# A Nanobody Against a Rieske Domain

The target was a Rieske domain-containing protein from an Acidiferrobacteraceae bacterium. Its site combined a strand running from methionine to isoleucine with a short helical turn carrying tyrosine and leucine, flanked by loops.

Target sequence: MTTELIHIANTTDIEPSGMFRAIINGHAYLVAHIDNEYYCTDDLCTHEDSSLYLGSLHGDCVSCTLHGSRFNLKTGEPLDEPAIEALKTYQVTQDGDKLLINPKPT

Starting nanobody: QVQLQESGGGLVQAGGSLRLSCAASGTIFSLEYMGWYRQAPGKERELVAGIESSGRIYYADSVKSRFTISRDNAKNTVYLQMNSLKPEDTAVYYCAAFSLRISGRMYWGQGTQVTVSS

A model of the two together, with the target as the first chain:
Amino acid sequence: MTTELIHIANTTDIEPSGMFRAIINGHAYLVAHIDNEYYCTDDLCTHEDSSLYLGSLHGDCVSCTLHGSRFNLKTGEPLDEPAIEALKTYQVTQDGDKLLINPKPT
Amino acid sequence: QVQLQESGGGLVQAGGSLRLSCAASGTIFSLEYMGWYRQAPGKERELVAGIESSGRIYYADSVKSRFTISRDNAKNTVYLQMNSLKPEDTAVYYCAAFSLRISGRMYWGQGTQVTVSS
Repeated sequence: MTTELIHIANTTDIEPSGMFRAIINGHAYLVAHIDNEYYCTDDLCTHEDSSLYLGSLHGDCVSCTLHGSRFNLKTGEPLDEPAIEALKTYQVTQDGDKLLINPKPT
Repeated sequence: QVQLQESGGGLVQAGGSLRLSCAASGTIFSLEYMGWYRQAPGKERELVAGIESSGRIYYADSVKSRFTISRDNAKNTVYLQMNSLKPEDTAVYYCAAFSLRISGRMYWGQGTQVTVSS
């Protein structure tokens, strides 16, 4: 069984402390550049079907625009509402200027 | 190339009102999200208000009830009515737009200065 990596973004798509929203096979991912590393989560807030990309990235965290709940993008964990499920996270591999993900959540 | 043109910024006394406008052009795809962000000196850029073509609306808590966002889908134009302005609202206001249907980054305007004097 091979783990097929998905080309999710290029490093040039994402400034330091920036985010990029990718749609691959109908699935929306959020890629973030935090502390010189790249992280990938689902883009849809687990509480509602709103895009986390539309929120604001402050440090490690993005706020959901509909209800203000925050998620840590390094871990997927919700910070303000324990009733909200964690975001799925994906391991990111950098190959030159390409960013690849393992589509199997971590 | 998507271009966003802001207008309506300026200097106003506390308690006053301003109306910002932003028109999008240069796109062959829909821009489902349009919004307003602001950045004050020494602070990070923050969401002020956003609106989706579906009618879903977002407000920062600090501006809720004082600011109203609206959009004209036919003109690809978003508006921000800012009432009861406070000195804390002083910032550069940026228009933003985004397609929810394709991969990409937010498109940004050049920004317009809003200054609220006491």

Both chains are numbered sequentially, without antibody numbering conventions. All structures and outcomes described here came from computational prediction and assessment of the interface, rather than measurement.

Initially, the binder's CDR3 lay along target F20 to I23 and reached D13 and Y53. Its CDR1, CDR2 and framework met target D49, L54, H58, T65 and L66. Each step mutated the working design, the best obtained up to then.

## Step 1: F98->L and S103->L

With F98->L and S103->L in CDR3, binding dropped sharply, per the model. Binder F98 had packed against target R21 and Y53, while S103 had rested on target F20 and A22 and hydrogen-bonded to the I23 backbone. The variant had no reliable pose, so neither leucine could be blamed individually. The starting design was retained.

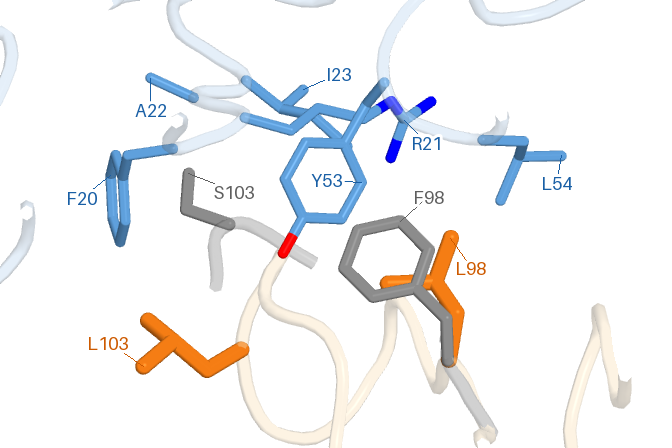
S103->L and F98->L laid onto the earlier pose near target F20 to I23 and Y53, with old side chains gray, new ones orange and target residues blue. Dashes in these pictures mark polar contacts in a single prediction; the description keeps to bonds found in a majority of the models.

## Step 2: Y58->F and S103->N

The predicted result of Y58->F and S103->N was poorer binding. Binder Y58, in CDR2, had packed against target L54, T65 and L66. Phenylalanine removed only its hydroxyl, while asparagine put a larger polar group beside the target strand. The model could not place this variant confidently, and it was discarded.

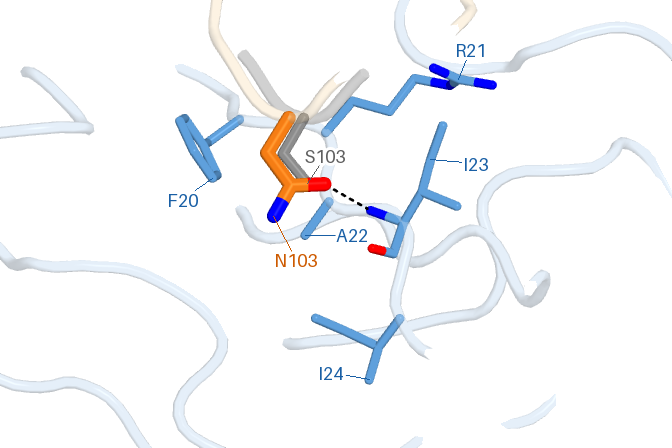
S103->N beside target F20, A22 and I23.

## Step 3: L100->F and I102->M

The expected effect of L100->F and I102->M on affinity was beneficial. Binder position 100, in CDR3, kept its backbone hydrogen bond to target R21 and gained packing against R21 and L54. Binder 102 still only grazed the target, so the added nonpolar contact at 100 was the likelier explanation. Both mutations entered the working design.

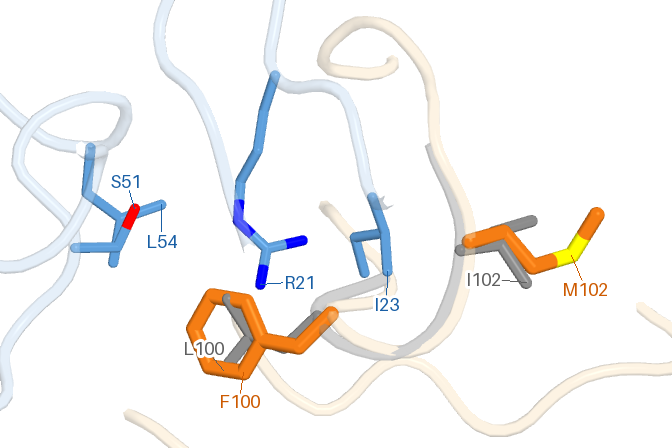
L100->F and I102->M with target R21, I23 and L54.

## Step 4: F100->Y and R105->W

In the prediction, F100->Y and R105->W seemed to hurt binding. Tyrosine kept the phenylalanine's contacts. In CDR3, tryptophan packed against target D13 and F20 as arginine had, and added a hydrogen bond to the D13 backbone. These contacts did not explain the decline, and neither mutation was kept.

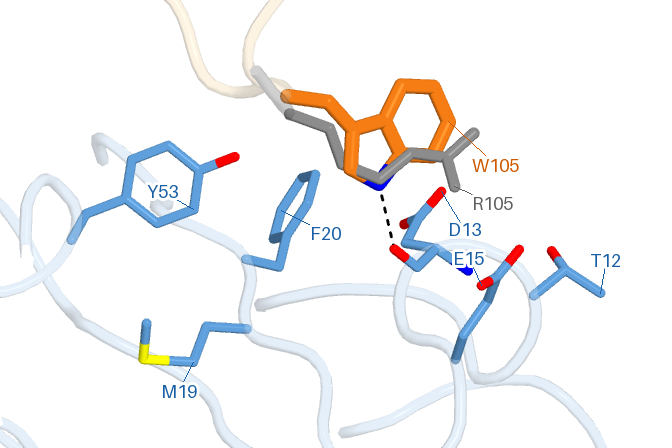
R105->W near target D13, E15 and F20.

## Step 5: Y33->I and R105->L

With Y33->I and R105->L, the binder's modelled hold loosened greatly. Binder Y33, in CDR1, had covered target L54, and R105 had lain against target D13 and F20. Losing a broad ring, a positive charge or both may have mattered, but no dependable pose emerged. The pair was dropped.

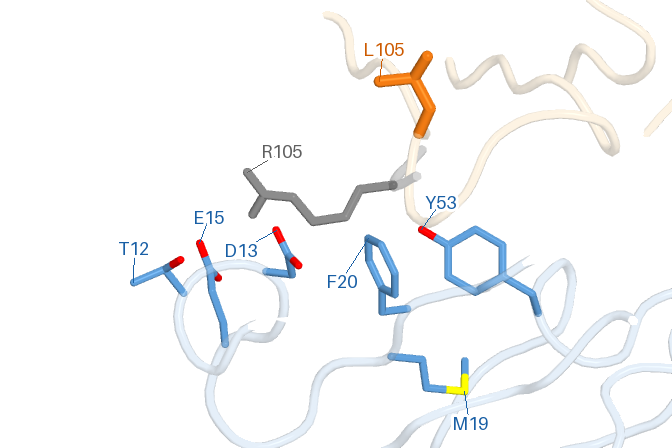
R105->L laid onto the earlier pose near target D13 and F20.

## Step 6: F98->P and S103->R

After F98->P and S103->R, predicted binding fell steeply. Proline removed the ring against target R21 and Y53 and constrained the CDR3 backbone, while arginine was far longer than the serine beside target A22. Either could have disturbed the loop. The pose was uncertain, and the working design stood.

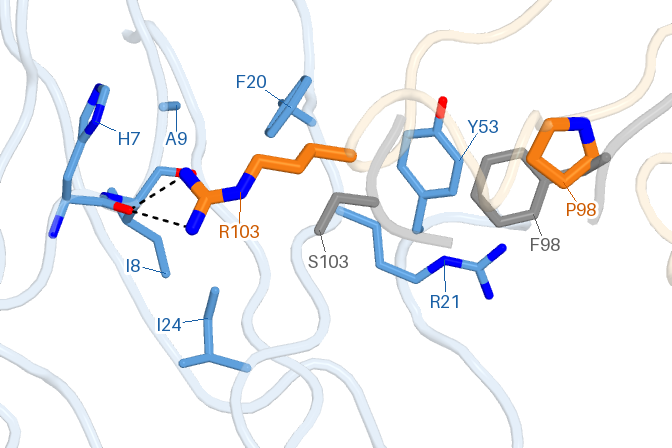
S103->R and F98->P with target F20, R21 and Y53.

## Step 7: E32->D and M102->I

E32->D and M102->I left computed binding essentially unaffected. Binder 32, in CDR1, made no lasting target contact as either acid, and binder 102 only brushed target R21 and I23. This suggested that phenylalanine had supplied the gain in step 3. The working design kept E32 and M102.

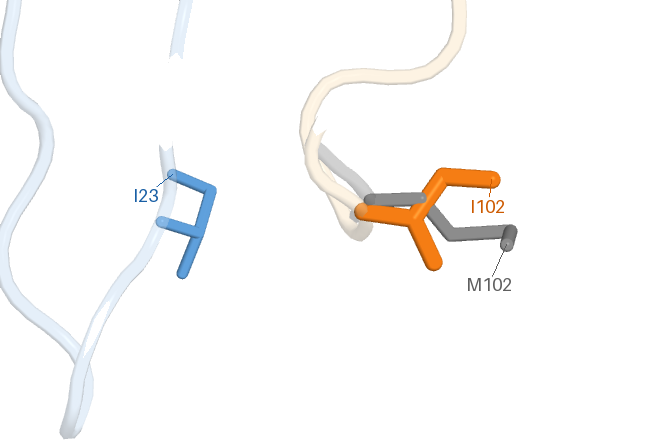
M102->I beside target I23.

## Step 8: I57->P and S103->L

The expected effect of I57->P and S103->L was strongly detrimental. Binder I57 had scarcely reached target L66, but proline could have distorted CDR2 between two contacting residues. Leucine again removed the small, hydrogen-bonding serine beside the target strand. No credible pose was found, and both were rejected.

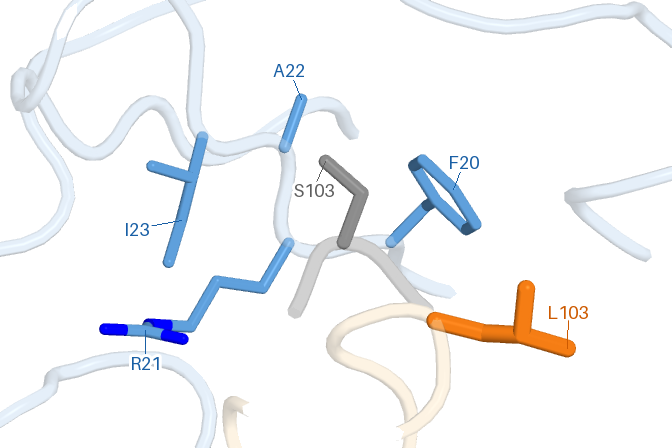
S103->L laid onto the earlier pose along target F20 to I23.

## Step 9: R56->Q and F98->M

R56->Q and F98->M appeared to hurt modelled binding badly. Binder R56, in CDR2, had hydrogen-bonded to the backbone of target D49 and packed against L66. Glutamine was shorter and uncharged, and methionine replaced the ring at binder 98 with a flexible chain. An unreliable pose left the cause open, and neither was kept.

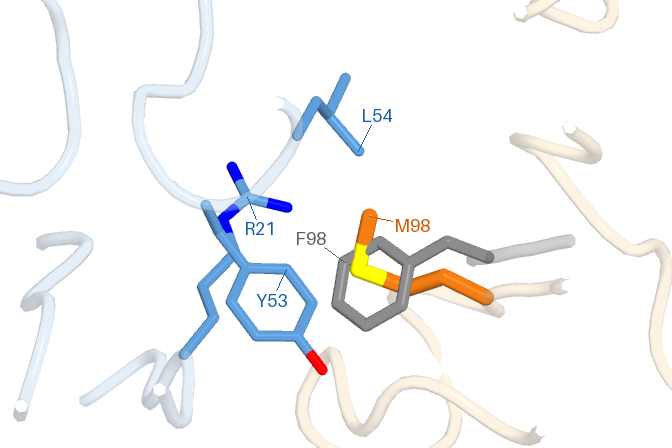
F98->M near target R21, Y53 and L54.

## Step 10: R101->K and R105->K

With R101->K and R105->K, the predicted hold was about the same. Both CDR3 mutations preserved positive charge. Binder 101 remained at the fringe of target I23, while K105 kept the packing against target D13 and F20 and added a hydrogen bond to the D13 backbone. That bond brought no evident benefit, and the arginines stayed.

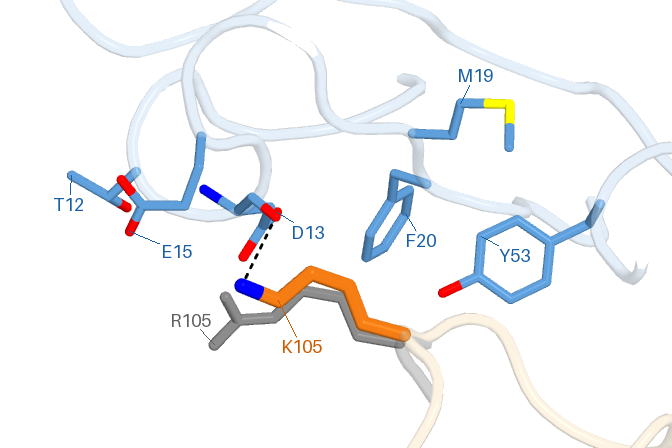
R105->K near target D13, E15 and F20.

## Step 11: R56->M and F100->W

On introducing R56->M and F100->W, binding dropped, per the model. Binder M56 lost the contacts with target D49 and L66, and binder R105 no longer packed against D13. Tryptophan kept the earlier contacts and reached target S51, but either failed to compensate or was itself too bulky. The variant was set aside.

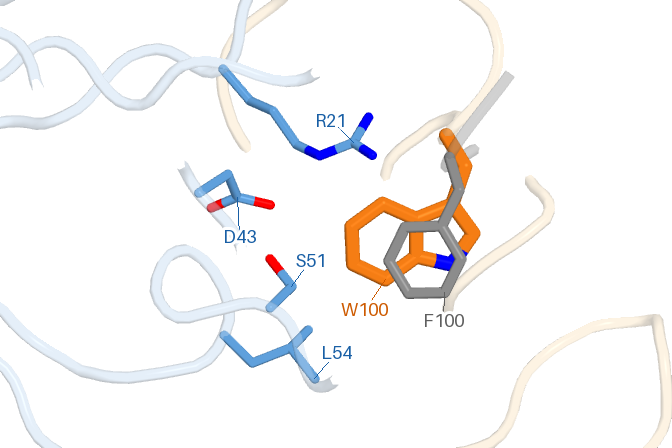
F100->W with target R21, S51 and L54.

## Step 12: S103->K and G104->A

The predicted result of S103->K and G104->A was much poorer binding. Binder G104 had formed a backbone-to-backbone hydrogen bond with target R21. Such close approach leaves little room, so enlarging these neighboring residues plausibly pushed CDR3 off the strand, though no trustworthy pose confirmed it. Both were discarded.

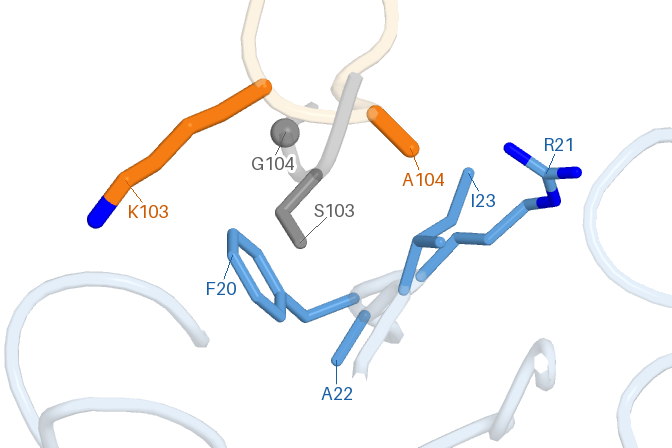
S103->K and G104->A laid onto the earlier pose along target F20 to I23.

## Step 13: F100->Y and R101->K

The expected effect of F100->Y and R101->K on affinity was detrimental. Tyrosine retained the contacts with target R21 and L54, while lysine lost only a glancing touch on I23. Since R101->K had been tolerated in step 10, suspicion fell on the tyrosine hydroxyl, which may have been costly to bury. The working design was unchanged.

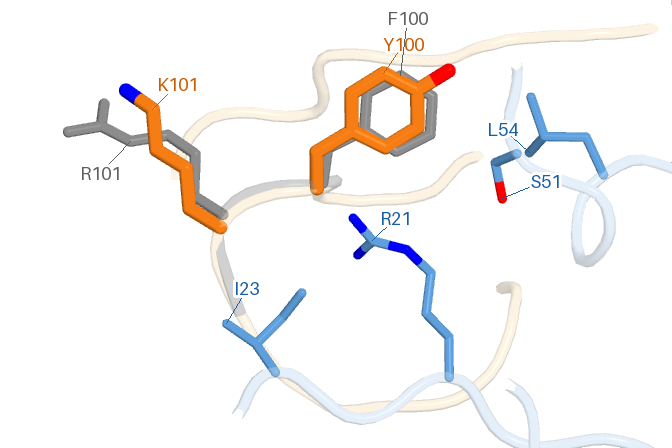
F100->Y and R101->K with target R21, I23 and L54.

## Step 14: Y58->T and M106->Y

In the prediction, Y58->T and M106->Y seemed to damage binding severely. Binder M106, in CDR3, had packed against target Y53 and L54 and bonded to Y53 through its backbone. The mutations removed a ring on one side of target L54 and added bulk on another. The pose was unresolved, and neither was kept.

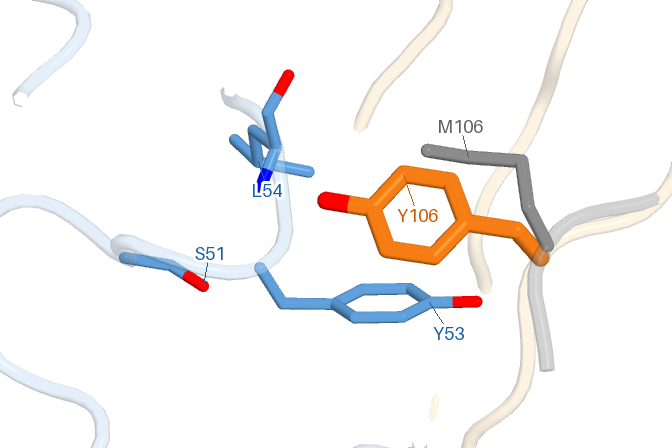
M106->Y laid onto the earlier pose near target Y53 and L54.

## Step 15: Y58->I and R101->Q

With Y58->I and R101->Q, the modelled hold loosened. Binder I58 packed only against target L66, giving up L54 and T65, while Q101 remained peripheral to target I23. The likely cost was that a compact, branched chain could not span the patch covered by tyrosine. The pair was rejected.

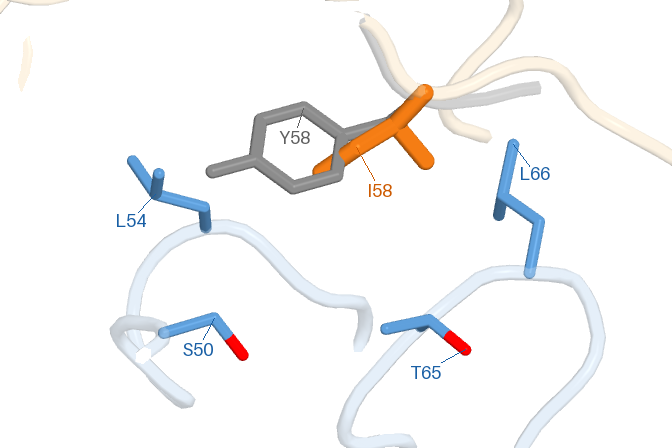
Y58->I with target L54, T65 and L66.

## Step 16: F98->G and R105->P

After F98->G and R105->P, predicted binding fell. Glycine lost target R21 and barely reached Y53, while proline kept F20 but lost D13. New backbone hydrogen bonds linked binder 104 and 105 to target Y53, and framework R45 to target H58, but binder Y58 left target L54. This rearranged variant was not kept.

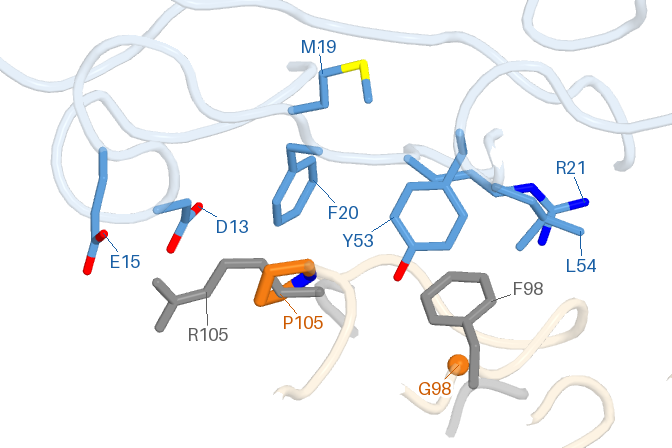
R105->P and F98->G with target D13, F20, R21 and Y53.

## Step 17: F98->G and M102->Y

The predicted result of F98->G and M102->Y was improved binding. Glycine again surrendered its packing, but binder F100 now packed against target Y53, and the R105 backbone bonded to that residue. Binder R105 lost its packing on target D13 and F20, binder Y58 lost T65, and Y102 only skimmed I23. Removing the ring may have let CDR3 resettle around target Y53, although neither mutation was isolated. Both entered the working design.

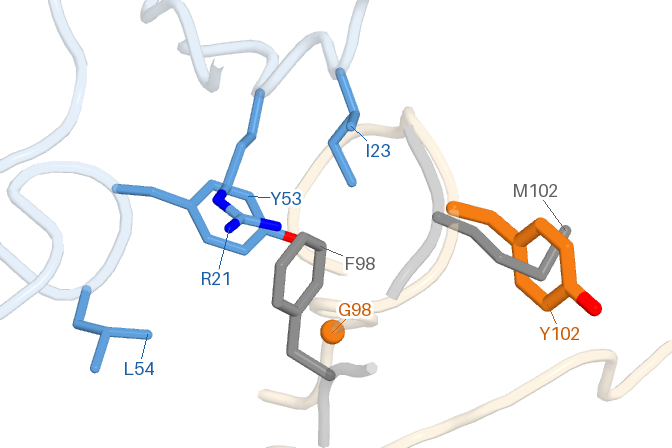
F98->G and M102->Y with target R21, I23 and Y53.

## Step 18: F100->Y and Y102->W

The expected effect of F100->Y and Y102->W was strongly detrimental. Binder Y100 kept target R21 but lost Y53 and L54, and W102 remained marginal. A new backbone hydrogen bond from binder S99 to target R21 did not compensate. The loss again suggested that a hydroxyl suited this nonpolar contact poorly. Neither mutation was kept.

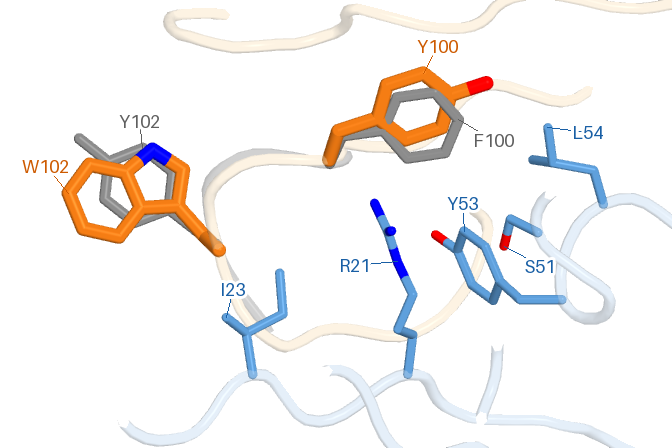
F100->Y and Y102->W with target R21, I23, Y53 and L54.

## Step 19: S53->T and F100->M

S53->T and F100->M seemed to help predicted binding. Binder 53, in CDR2, made no persistent target contact before or after. Methionine kept the backbone bond to target R21 and packed against Y53 and L54, though no longer against R21. Its flexible, nonpolar chain may have fitted better than a ring, but threonine could have contributed indirectly. Both were carried forward.

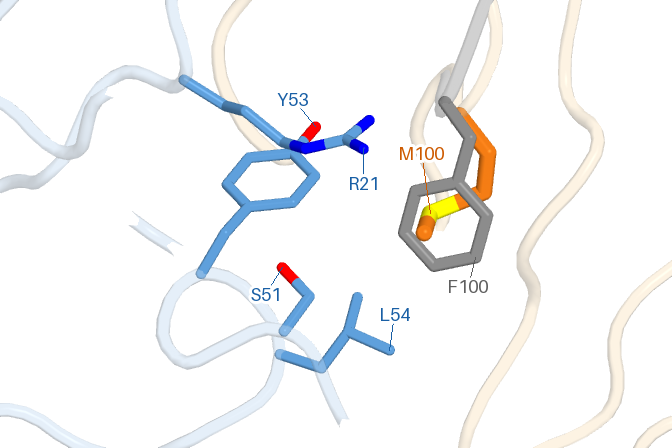
F100->M with target R21, Y53 and L54.

## The resulting design

The best design came from step 19 and carried S53->T, F98->G, L100->M and I102->Y relative to the start. Its predicted binding was far better, with moderate confidence in the modelled interface.

Final sequence: QVQLQESGGGLVQAGGSLRLSCAASGTIFSLEYMGWYRQAPGKERELVAGIETSGRIYYADSVKSRFTISRDNAKNTVYLQMNSLKPEDTAVYYCAAGSMRYSGRMYWGQGTQVTVSS

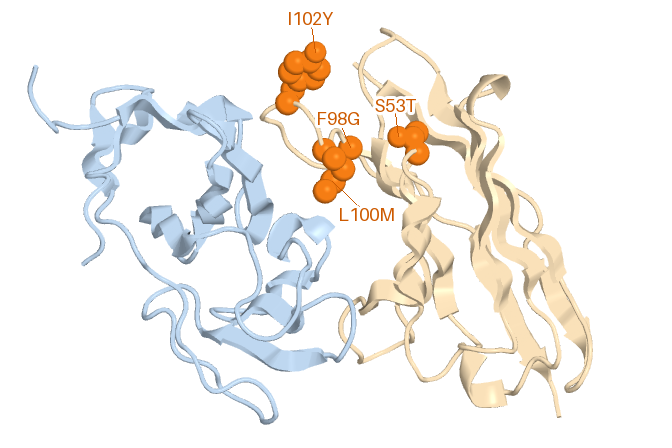
The final complex, with the target pale blue, the binder pale orange and side chains differing from the start as orange spheres.

## What this target wants

The predictions favored nonpolar packing around target Y53 and L54, supplied by binder Y33, Y58, M100 and M106. Position 58 appeared to need a broad side chain that also reached target T65 and L66. Position 100 did best with methionine or phenylalanine, while every variant with tyrosine or tryptophan there fared worse. Glycine could serve at 98, though its benefit depended on the accompanying mutation.

Along the target strand, the predictions favored small residues at binder 103 and 104, bonded to the backbones of target I23 and R21. Every enlargement of S103 lost a dependable pose, albeit always alongside another mutation. They also favored arginine at binder 56, reaching the target D49 backbone, and a positive residue at 105, where arginine finally formed a salt bridge with target E15. Framework Y37, E44, R45 and L47 completed the interface at target L54, S56, H58 and T65.

Binder 32, 101 and 102 appeared to tolerate conservative changes. The predictions argued against prolines in the contacting loops, bulk beside the target strand, and polar groups in place of close nonpolar packing.